Student: The target is an extensin family protein from Paroceanicella profunda: MICDDPRLSGQAVTQIVSAEPGCGIAQPVRVTEVSGVRLSRPITVNCRLASRLADWMEDSAVPAALSLGTELVSVDTVASYSCRPRNNRAGAKVSEHGRGNAVDIAAFNLANGRQVTVLEGWQSGRDRPFLAALHKRACGPFGTVLGPNSDRYHRNHFHLDIAEHSNGAYCR

The starting antibody Fv is: VH: QVQLQQPGAELVKPGASVKLSCKASGYNFKMHGMNWVKQRPGQGLEWIGNVYPISGIANYNEKFKNKATLTVDTSSSTAYMQLSSLTSDDSAFYYCVRQRGSRLDYWGQGTLVTVSA VL: EIVMTQAAPSVPVTPGESVSISCRSSKSLLDKVGDSLLNWFLQRPGQSPQLLIYRASKRFSGVPDRFSGSGSETAFTLRTSRVEAEDVGVYYCMQSLQIPHTFGSGTKLELK

Computed backbone of the complex, before any changes:
Amino acid sequence: MICDDPRLSGQAVTQIVSAEPGCGIAQPVRVTEVSGVRLSRPITVNCRLASRLADWMEDSAVPAALSLGTELVSVDTVASYSCRPRNNRAGAKVSEHGRGNAVDIAAFNLANGRQVTVLEGWQSGRDRPFLAALHKRACGPFGTVLGPNSDRYHRNHFHLDIAEHSNGAYCR
Amino acid sequence: QVQLQQPGAELVKPGASVKLSCKASGYNFKMHGMNWVKQRPGQGLEWIGNVYPISGIANYNEKFKNKATLTVDTSSSTAYMQLSSLTSDDSAFYYCVRQRGSRLDYWGQGTLVTVSA
Amino acid sequence: EIVMTQAAPSVPVTPGESVSISCRSSKSLLDKVGDSLLNWFLQRPGQSPQLLIYRASKRFSGVPDRFSGSGSETAFTLRTSRVEAEDVGVYYCMQSLQIPHTFGSGTKLELK
Repeated sequence: MICDDPRLSGQAVTQIVSAEPGCGIAQPVRVTEVSGVRLSRPITVNCRLASRLADWMEDSAVPAALSLGTELVSVDTVASYSCRPRNNRAGAKVSEHGRGNAVDIAAFNLANGRQVTVLEGWQSGRDRPFLAALHKRACGPFGTVLGPNSDRYHRNHFHLDIAEHSNGAYCR
Repeated sequence: QVQLQQPGAELVKPGASVKLSCKASGYNFKMHGMNWVKQRPGQGLEWIGNVYPISGIANYNEKFKNKATLTVDTSSSTAYMQLSSLTSDDSAFYYCVRQRGSRLDYWGQGTLVTVSA
Repeated sequence: EIVMTQAAPSVPVTPGESVSISCRSSKSLLDKVGDSLLNWFLQRPGQSPQLLIYRASKRFSGVPDRFSGSGSETAFTLRTSRVEAEDVGVYYCMQSLQIPHTFGSGTKLELK
């Protein structure tokens, strides 16, 4: 148990300190499983992000797979902590990944053997409703939700971060 | 303290049907698939299928699709399996088993079904 | 359908010995995240099966640490060290990679 949250499995790790302004995590955790769902790669994040991910998994992703007549076994996590500008553009603000505030998810793996990828599933009549529901329901637990309809950088994953915006969650 | 309560035995006649119950407690019934497993006395285990209470959707082993019907009653946290057109080959223990992800973690005590004229 | 094979129908044991039980699958049990979805159960006489090991090597809650699982893809081993009398029973492997889930035929652990 990490972050005093029984839904989270992993370990506390050494503070991440960076010379780059806007990067680092004071009390990072390395998370391997969230609400019974395994992560394909452990993510390094802060506890606020980890707890919001657990909320979304428990309230939205897990029930959505159950509604399909199967279970969510794991998700393909493709980014977490990274000290870089947004979309790797020189001169842009440091992304929320630089504070451990963000996770990128590319796929959902189901107990019936199916894998639903964001890239292919968003274009699929069969899988689009599942992905669209998960994207919509991420708006609230997360302050920023990006996906294939947001821009060219997010065609193959959901970007979920806990940034606070003055006019509510930014979900595209 | 997850518990799955099953009747201990059912005696039924050939050609009849029986509906087996599995009352769940100690967890959120809607959030877990319920599986059913057959074991003839002194023999191995066969997966029959599962049902997901949130949707009522069932998945069957092809071998049992014309024998078993899996349902749930979420208001009573009870799963059911109906076995139809019973023959002596259907005489066995039948277990309900909770699913969590890829594991079958908690088992009922089983119901012994005896098909006898 | 994935066939699960437990070649030994029984293994005699003396309390205090270590014993290994083997299981093979007809196809790789690796999932997309690199776990082998292989489960081990113990059925003691007169009881229902109980989960011991999941994902090939993970002990289920409350299972003594003398039980361990190893192997990957198609070949798996359950080991119990310092066997106790209550470890007697039938051990089953089961794949949960795809439906229908399938069990091995069982390996009975018997006292000599």

Tutor: Every structure and outcome here is a computational prediction about the binding interface, not a measurement.

Student: What is the light-chain change L:L97N likely to do to binding?

Tutor: Likely nothing, so the starting design remains our reference, the best so far. H: and L: mark the antibody's heavy and light chains, each numbered sequentially, and target residues have no prefix. L:L97, in CDR-L3, only grazes A111 and G113, and asparagine still grazes A111. A backbone hydrogen bond appears from L:V33 to R38, without evident benefit.

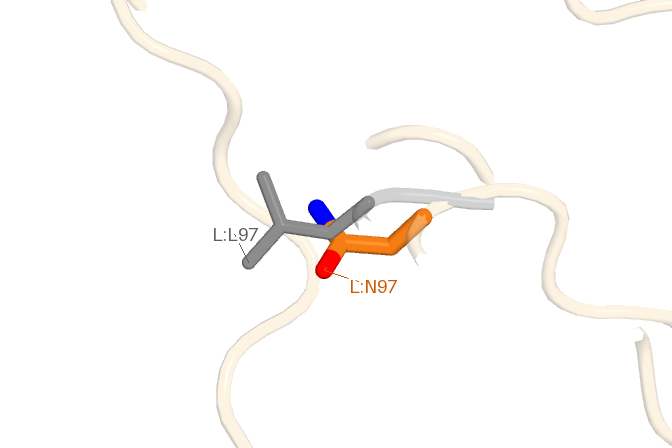
L:L97N is shown with the old side chain gray and the new one orange; target residues, blue in close-ups, are too distant to appear here. Each close-up shows one of several predicted models, with close polar atoms joined by dashes; the text follows the consensus of the predictions, so the two can differ.

Student: True or false: combining H:M31H, H:S55Y and L:D31W makes a weaker binder.

Tutor: True, it is predicted to be far weaker. In the reference, H:M31 rests against L66 in a target helix, H:S55 hydrogen-bonds to that residue's backbone, and L:D31 forms a salt bridge with R38. The variant cannot be placed reliably on the target, so its contacts are unknown and no single change can be blamed.

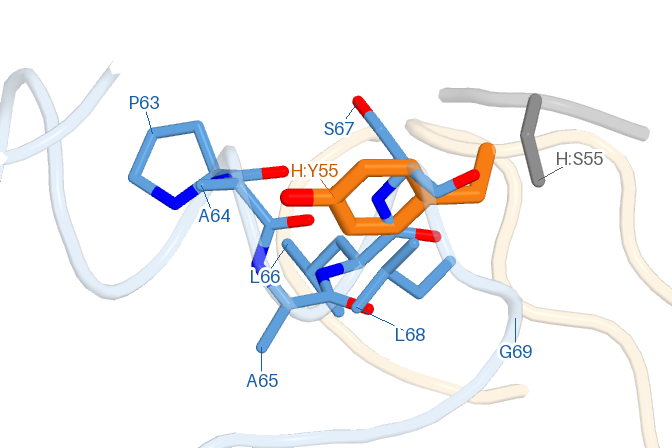
H:S55Y is overlaid on the reference pose beside target residues P63 to G69.

Student: Would you expect L:D31S to loosen the antibody's hold?

Tutor: No, the predicted hold is about the same. Serine at this CDR-L1 position gives up the salt bridge to R38 and makes no lasting contact. The bridge seems dispensable, perhaps because L:D35 also pairs with R38. The reference stays.

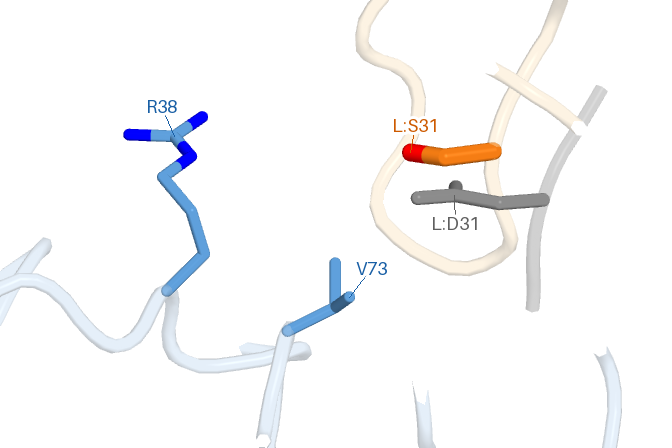
L:D31S is shown with target residues R38 and V73.

Student: Tell me if H:G33T compromises binding.

Tutor: Yes, predicted binding is severely compromised. H:G33, in CDR-H1, just brushes E71, and with threonine no dependable binding arrangement emerges. There may be no room for a branched side chain where glycine has only a hydrogen, but no new contacts are available to confirm that.

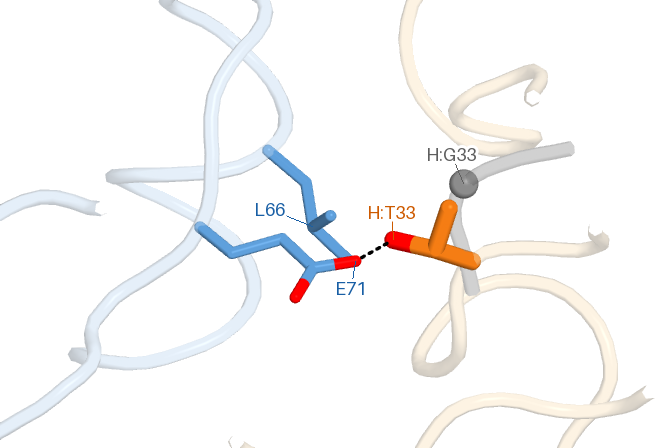
H:G33T is shown with target residues L66 and E71.

Student: My colleague thinks the variant with L:D31W alone binds more poorly than the reference. Is that true?

Tutor: Yes, the prediction agrees. Tryptophan trades the R38 salt bridge for contact with N109 and G113. Since serine loses the same bridge harmlessly, the likelier problem is accommodating the bulky ring.

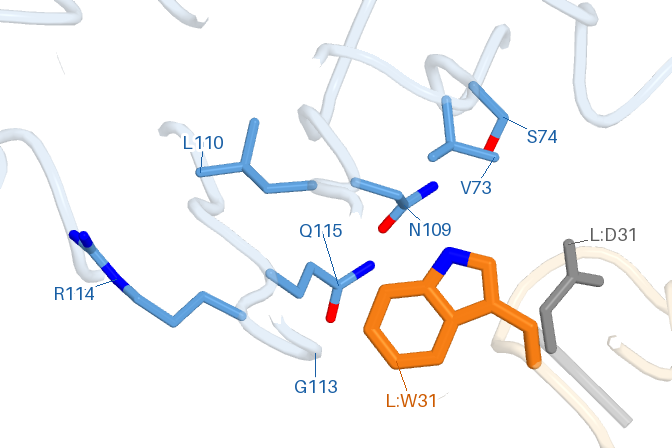
L:D31W is shown with target residues including N109, G113 and Q115.

Student: What are H:H32F, H:S55N and H:Q99R together likely to do?

Tutor: Likely very little, so they are not kept. Position H:32 makes no consistent contact either way. H:N55 hydrogen-bonds to the backbone of S67 instead of L66, and H:R99 adds a salt bridge to E71. H:Y52 also gains a hydrogen bond to E71, while H:M31 loses contact with L66. Gains and losses may cancel.

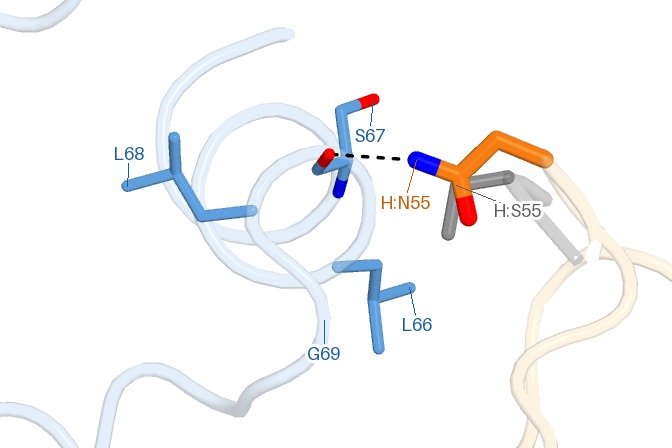
H:S55N is shown beside target residues L66 to G69.

Student: True or false: H:Y52F weakens binding.

Tutor: False, predicted binding is stronger, and this variant becomes the reference. Either ring at this CDR-H2 position lies against L66, G69, T70 and E71, where the helix runs into a loop. With the hydroxyl gone, H:Q99 and the backbone of H:S102 gain hydrogen bonds to E71. Removing it may let CDR-H3 settle better around that glutamate.

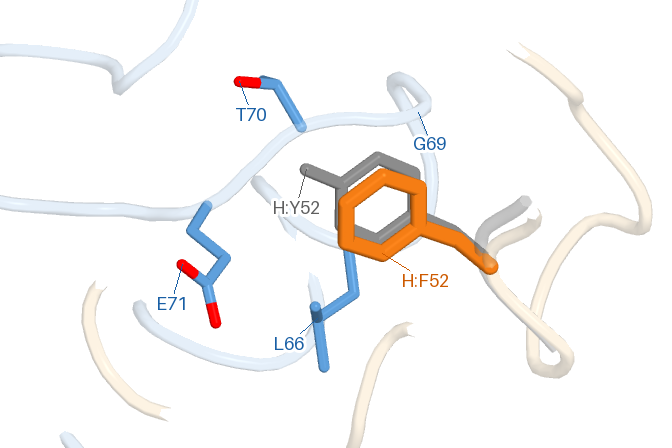
H:Y52F is shown with target residues L66, G69, T70 and E71.

Student: Would you expect H:G101V to loosen the hold?

Tutor: No, it is predicted to tighten it, and it joins H:Y52F in the reference. Glycine and valine make the same backbone hydrogen bond to E71, so the contacts do not explain the gain. Valine is less flexible and might help hold CDR-H3 in its binding shape.

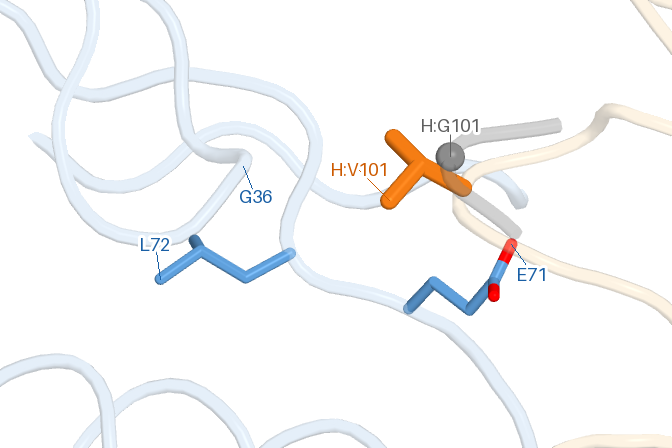
H:G101V is shown with target residues G36, E71 and L72.

Student: Tell me if L:I99L compromises binding.

Tutor: No, modelled binding is intact, though no better, so the reference stands. Neither side chain at this CDR-L3 position consistently reaches the target. L:K32 loses its contact with Q115 at no apparent cost.

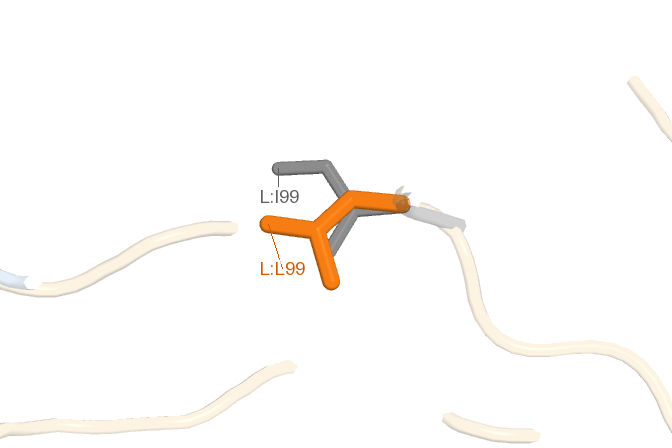
L:I99L is shown with no target residue near enough to draw.

Student: Does the H:Q99M variant bind more poorly, as my colleague suspects?

Tutor: No, predicted binding is comparable, and the reference keeps glutamine. Methionine still lies against E71 but loses the hydrogen bond, while H:I54 picks up contact with P63. Either that bond matters little or the new contact offsets its loss.

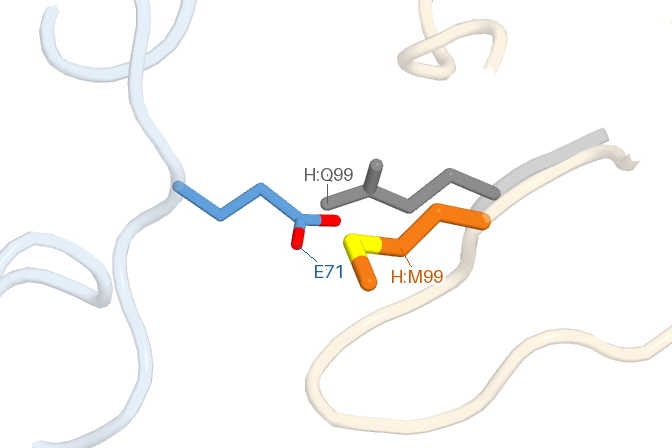
H:Q99M is shown beside target residue E71.

Student: What is L:R55E likely to do to binding?

Tutor: Likely diminish it. L:R55, in CDR-L2, forms a salt bridge with E33 and lies against R38 despite their shared positive charge. Glutamate might seem a natural partner for R38, yet it hardly reaches it. Losing the bridge and placing a negative charge near E33 probably account for the decline.

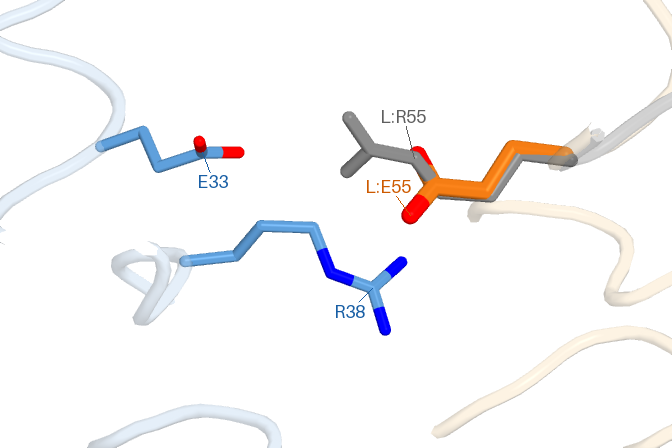
L:R55E is shown with target residues E33 and R38.

Student: True or false: H:F52W, H:V101I and L:R55Q together make a weaker binder.

Tutor: True, far weaker in the prediction. H:W52 keeps the ring's contacts and adds a hydrogen bond to the G69 backbone. H:I101 keeps its backbone bond to E71 and reaches G36. L:Q55, however, loses the E33 bridge and most contact with R38. That loss is a plausible cause, but the larger heavy-chain residues may also fit poorly. Added contacts do not guarantee improvement.

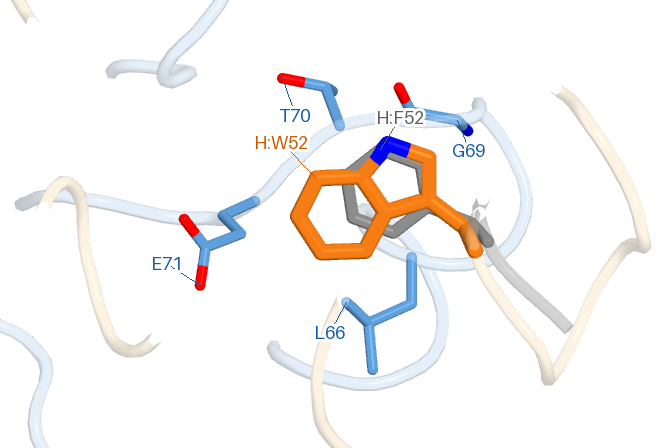
H:F52W is shown with target residues L66, G69, T70 and E71.

Student: Would you expect H:I57L, L:K32T and L:R55L together to loosen the hold?

Tutor: Yes, the modelled hold loosens. H:L57 touches L68 and G69 as isoleucine does. L:T32 replaces lysine's contacts with N109 and Q115 with a hydrogen bond to N109. L:L55 stays against R38 but cannot pair with E33. Elsewhere, H:I54 reaches P63 and H:V101 reaches V73. The missing E33 bridge is again a suspect, though this variant does not isolate it.

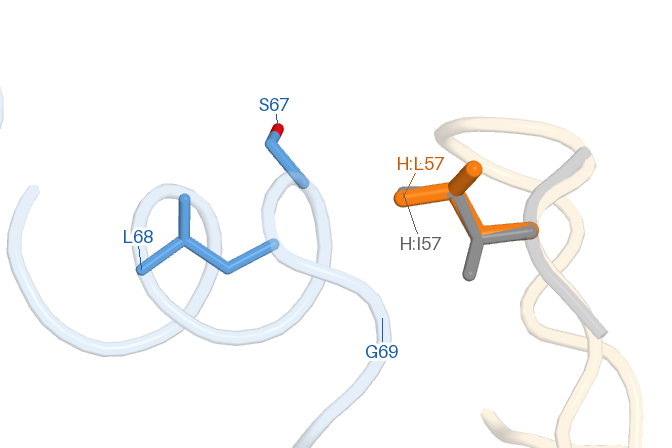
H:I57L is shown with target residues S67, L68 and G69.

Student: Tell me if L:D35W compromises binding.

Tutor: Yes, binding is predicted to suffer. L:D35, in CDR-L1, both touches R38 and forms a salt bridge with it. Tryptophan keeps the contact without the charge pairing, which suggests that a small acidic residue suits this spot better than a large neutral ring.

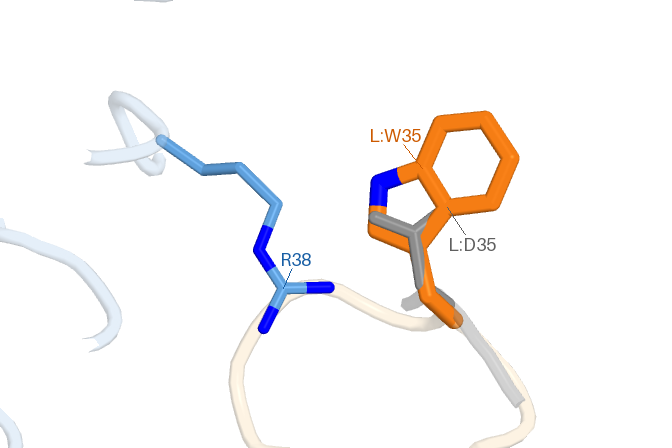
L:D35W is shown beside target residue R38.

Student: My colleague expects the H:V101N variant to bind more poorly than the reference. Do you agree?

Tutor: No, computed binding is comparable, and valine stays. Asparagine preserves the backbone bond to E71 and touches G36, while H:S102 gains a hydrogen bond to E71 and H:I54 meets P63. Since a polar residue does about as well as valine, replacing glycine may matter more than being hydrophobic.

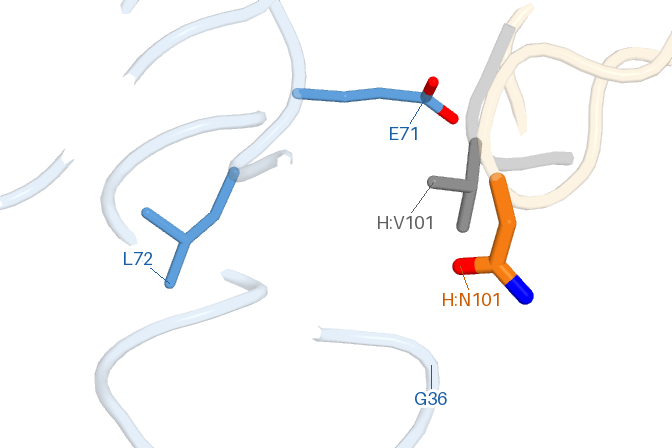
H:V101N is shown with target residues G36, E71 and L72.

Student: What are H:S102T, H:D105E and L:L37I together likely to do to binding?

Tutor: Likely enhance it, and all three enter the reference. H:T102 keeps serine's backbone bond to E71, position H:105 still has no stable target contact, and L:I37 skims R38 as leucine does. H:V101 gains contact with V73, which may reflect a subtle loop adjustment, but no one change can take the credit.

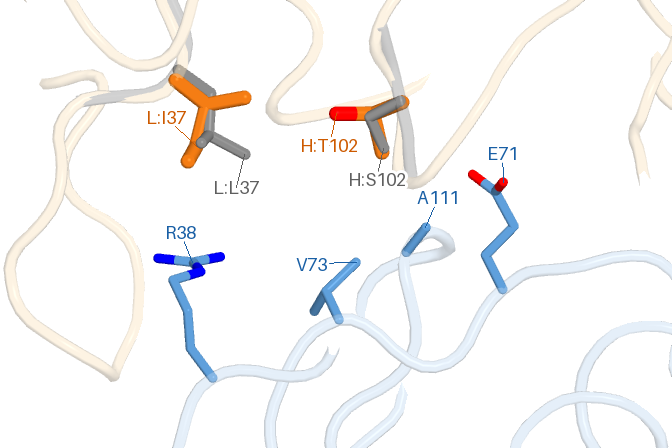
H:S102T and L:L37I are shown with target residues R38, E71, V73 and A111.

Student: Which design is best overall?

Tutor: The one carrying H:Y52F, H:G101V, H:S102T, H:D105E and L:L37I. It is predicted to bind far better than the start, and its interface is modelled with confidence. Its sequence is: VH: QVQLQQPGAELVKPGASVKLSCKASGYNFKMHGMNWVKQRPGQGLEWIGNVFPISGIANYNEKFKNKATLTVDTSSSTAYMQLSSLTSDDSAFYYCVRQRVTRLEYWGQGTLVTVSA VL: EIVMTQAAPSVPVTPGESVSISCRSSKSLLDKVGDSILNWFLQRPGQSPQLLIYRASKRFSGVPDRFSGSGSETAFTLRTSRVEAEDVGVYYCMQSLQIPHTFGSGTKLELK

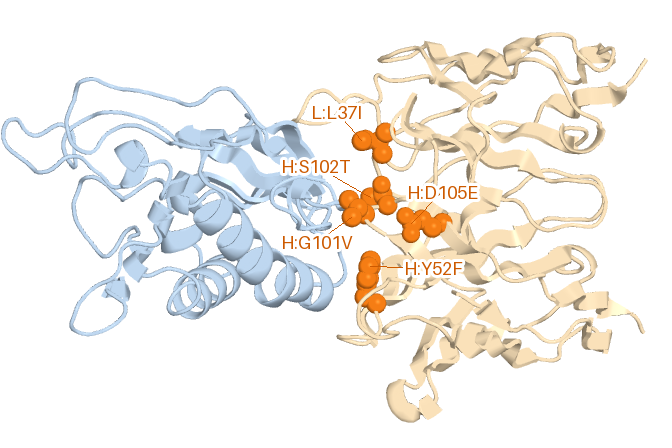
The whole final complex is shown with the target pale blue, the antibody pale orange and the side chains that differ from the start as orange spheres.

Student: What does this target want from a binder?

Tutor: The predictions favor a heavy chain that covers the helix and loop from P63 to V73. Hydrophobic H:M31, H:F52, H:I54 and H:I57 supply much of that cover, with H:S55 against S67 and H:N59 bonded to the G69 backbone. Phenylalanine is preferred to tyrosine at H:52. CDR-H3 holds E71 through backbone hydrogen bonds from H:101 and H:102. Valine beats glycine at H:101, with asparagine comparable to valine, and H:99 accepts glutamine or methionine.

On the light chain, they favor charge pairing with the target's strands: arginine at L:55 for E33, and aspartate at L:35 for R38. L:31 can be aspartate or serine. They argue against tryptophan at L:31 or L:35, threonine in place of H:G33, and giving up L:R55.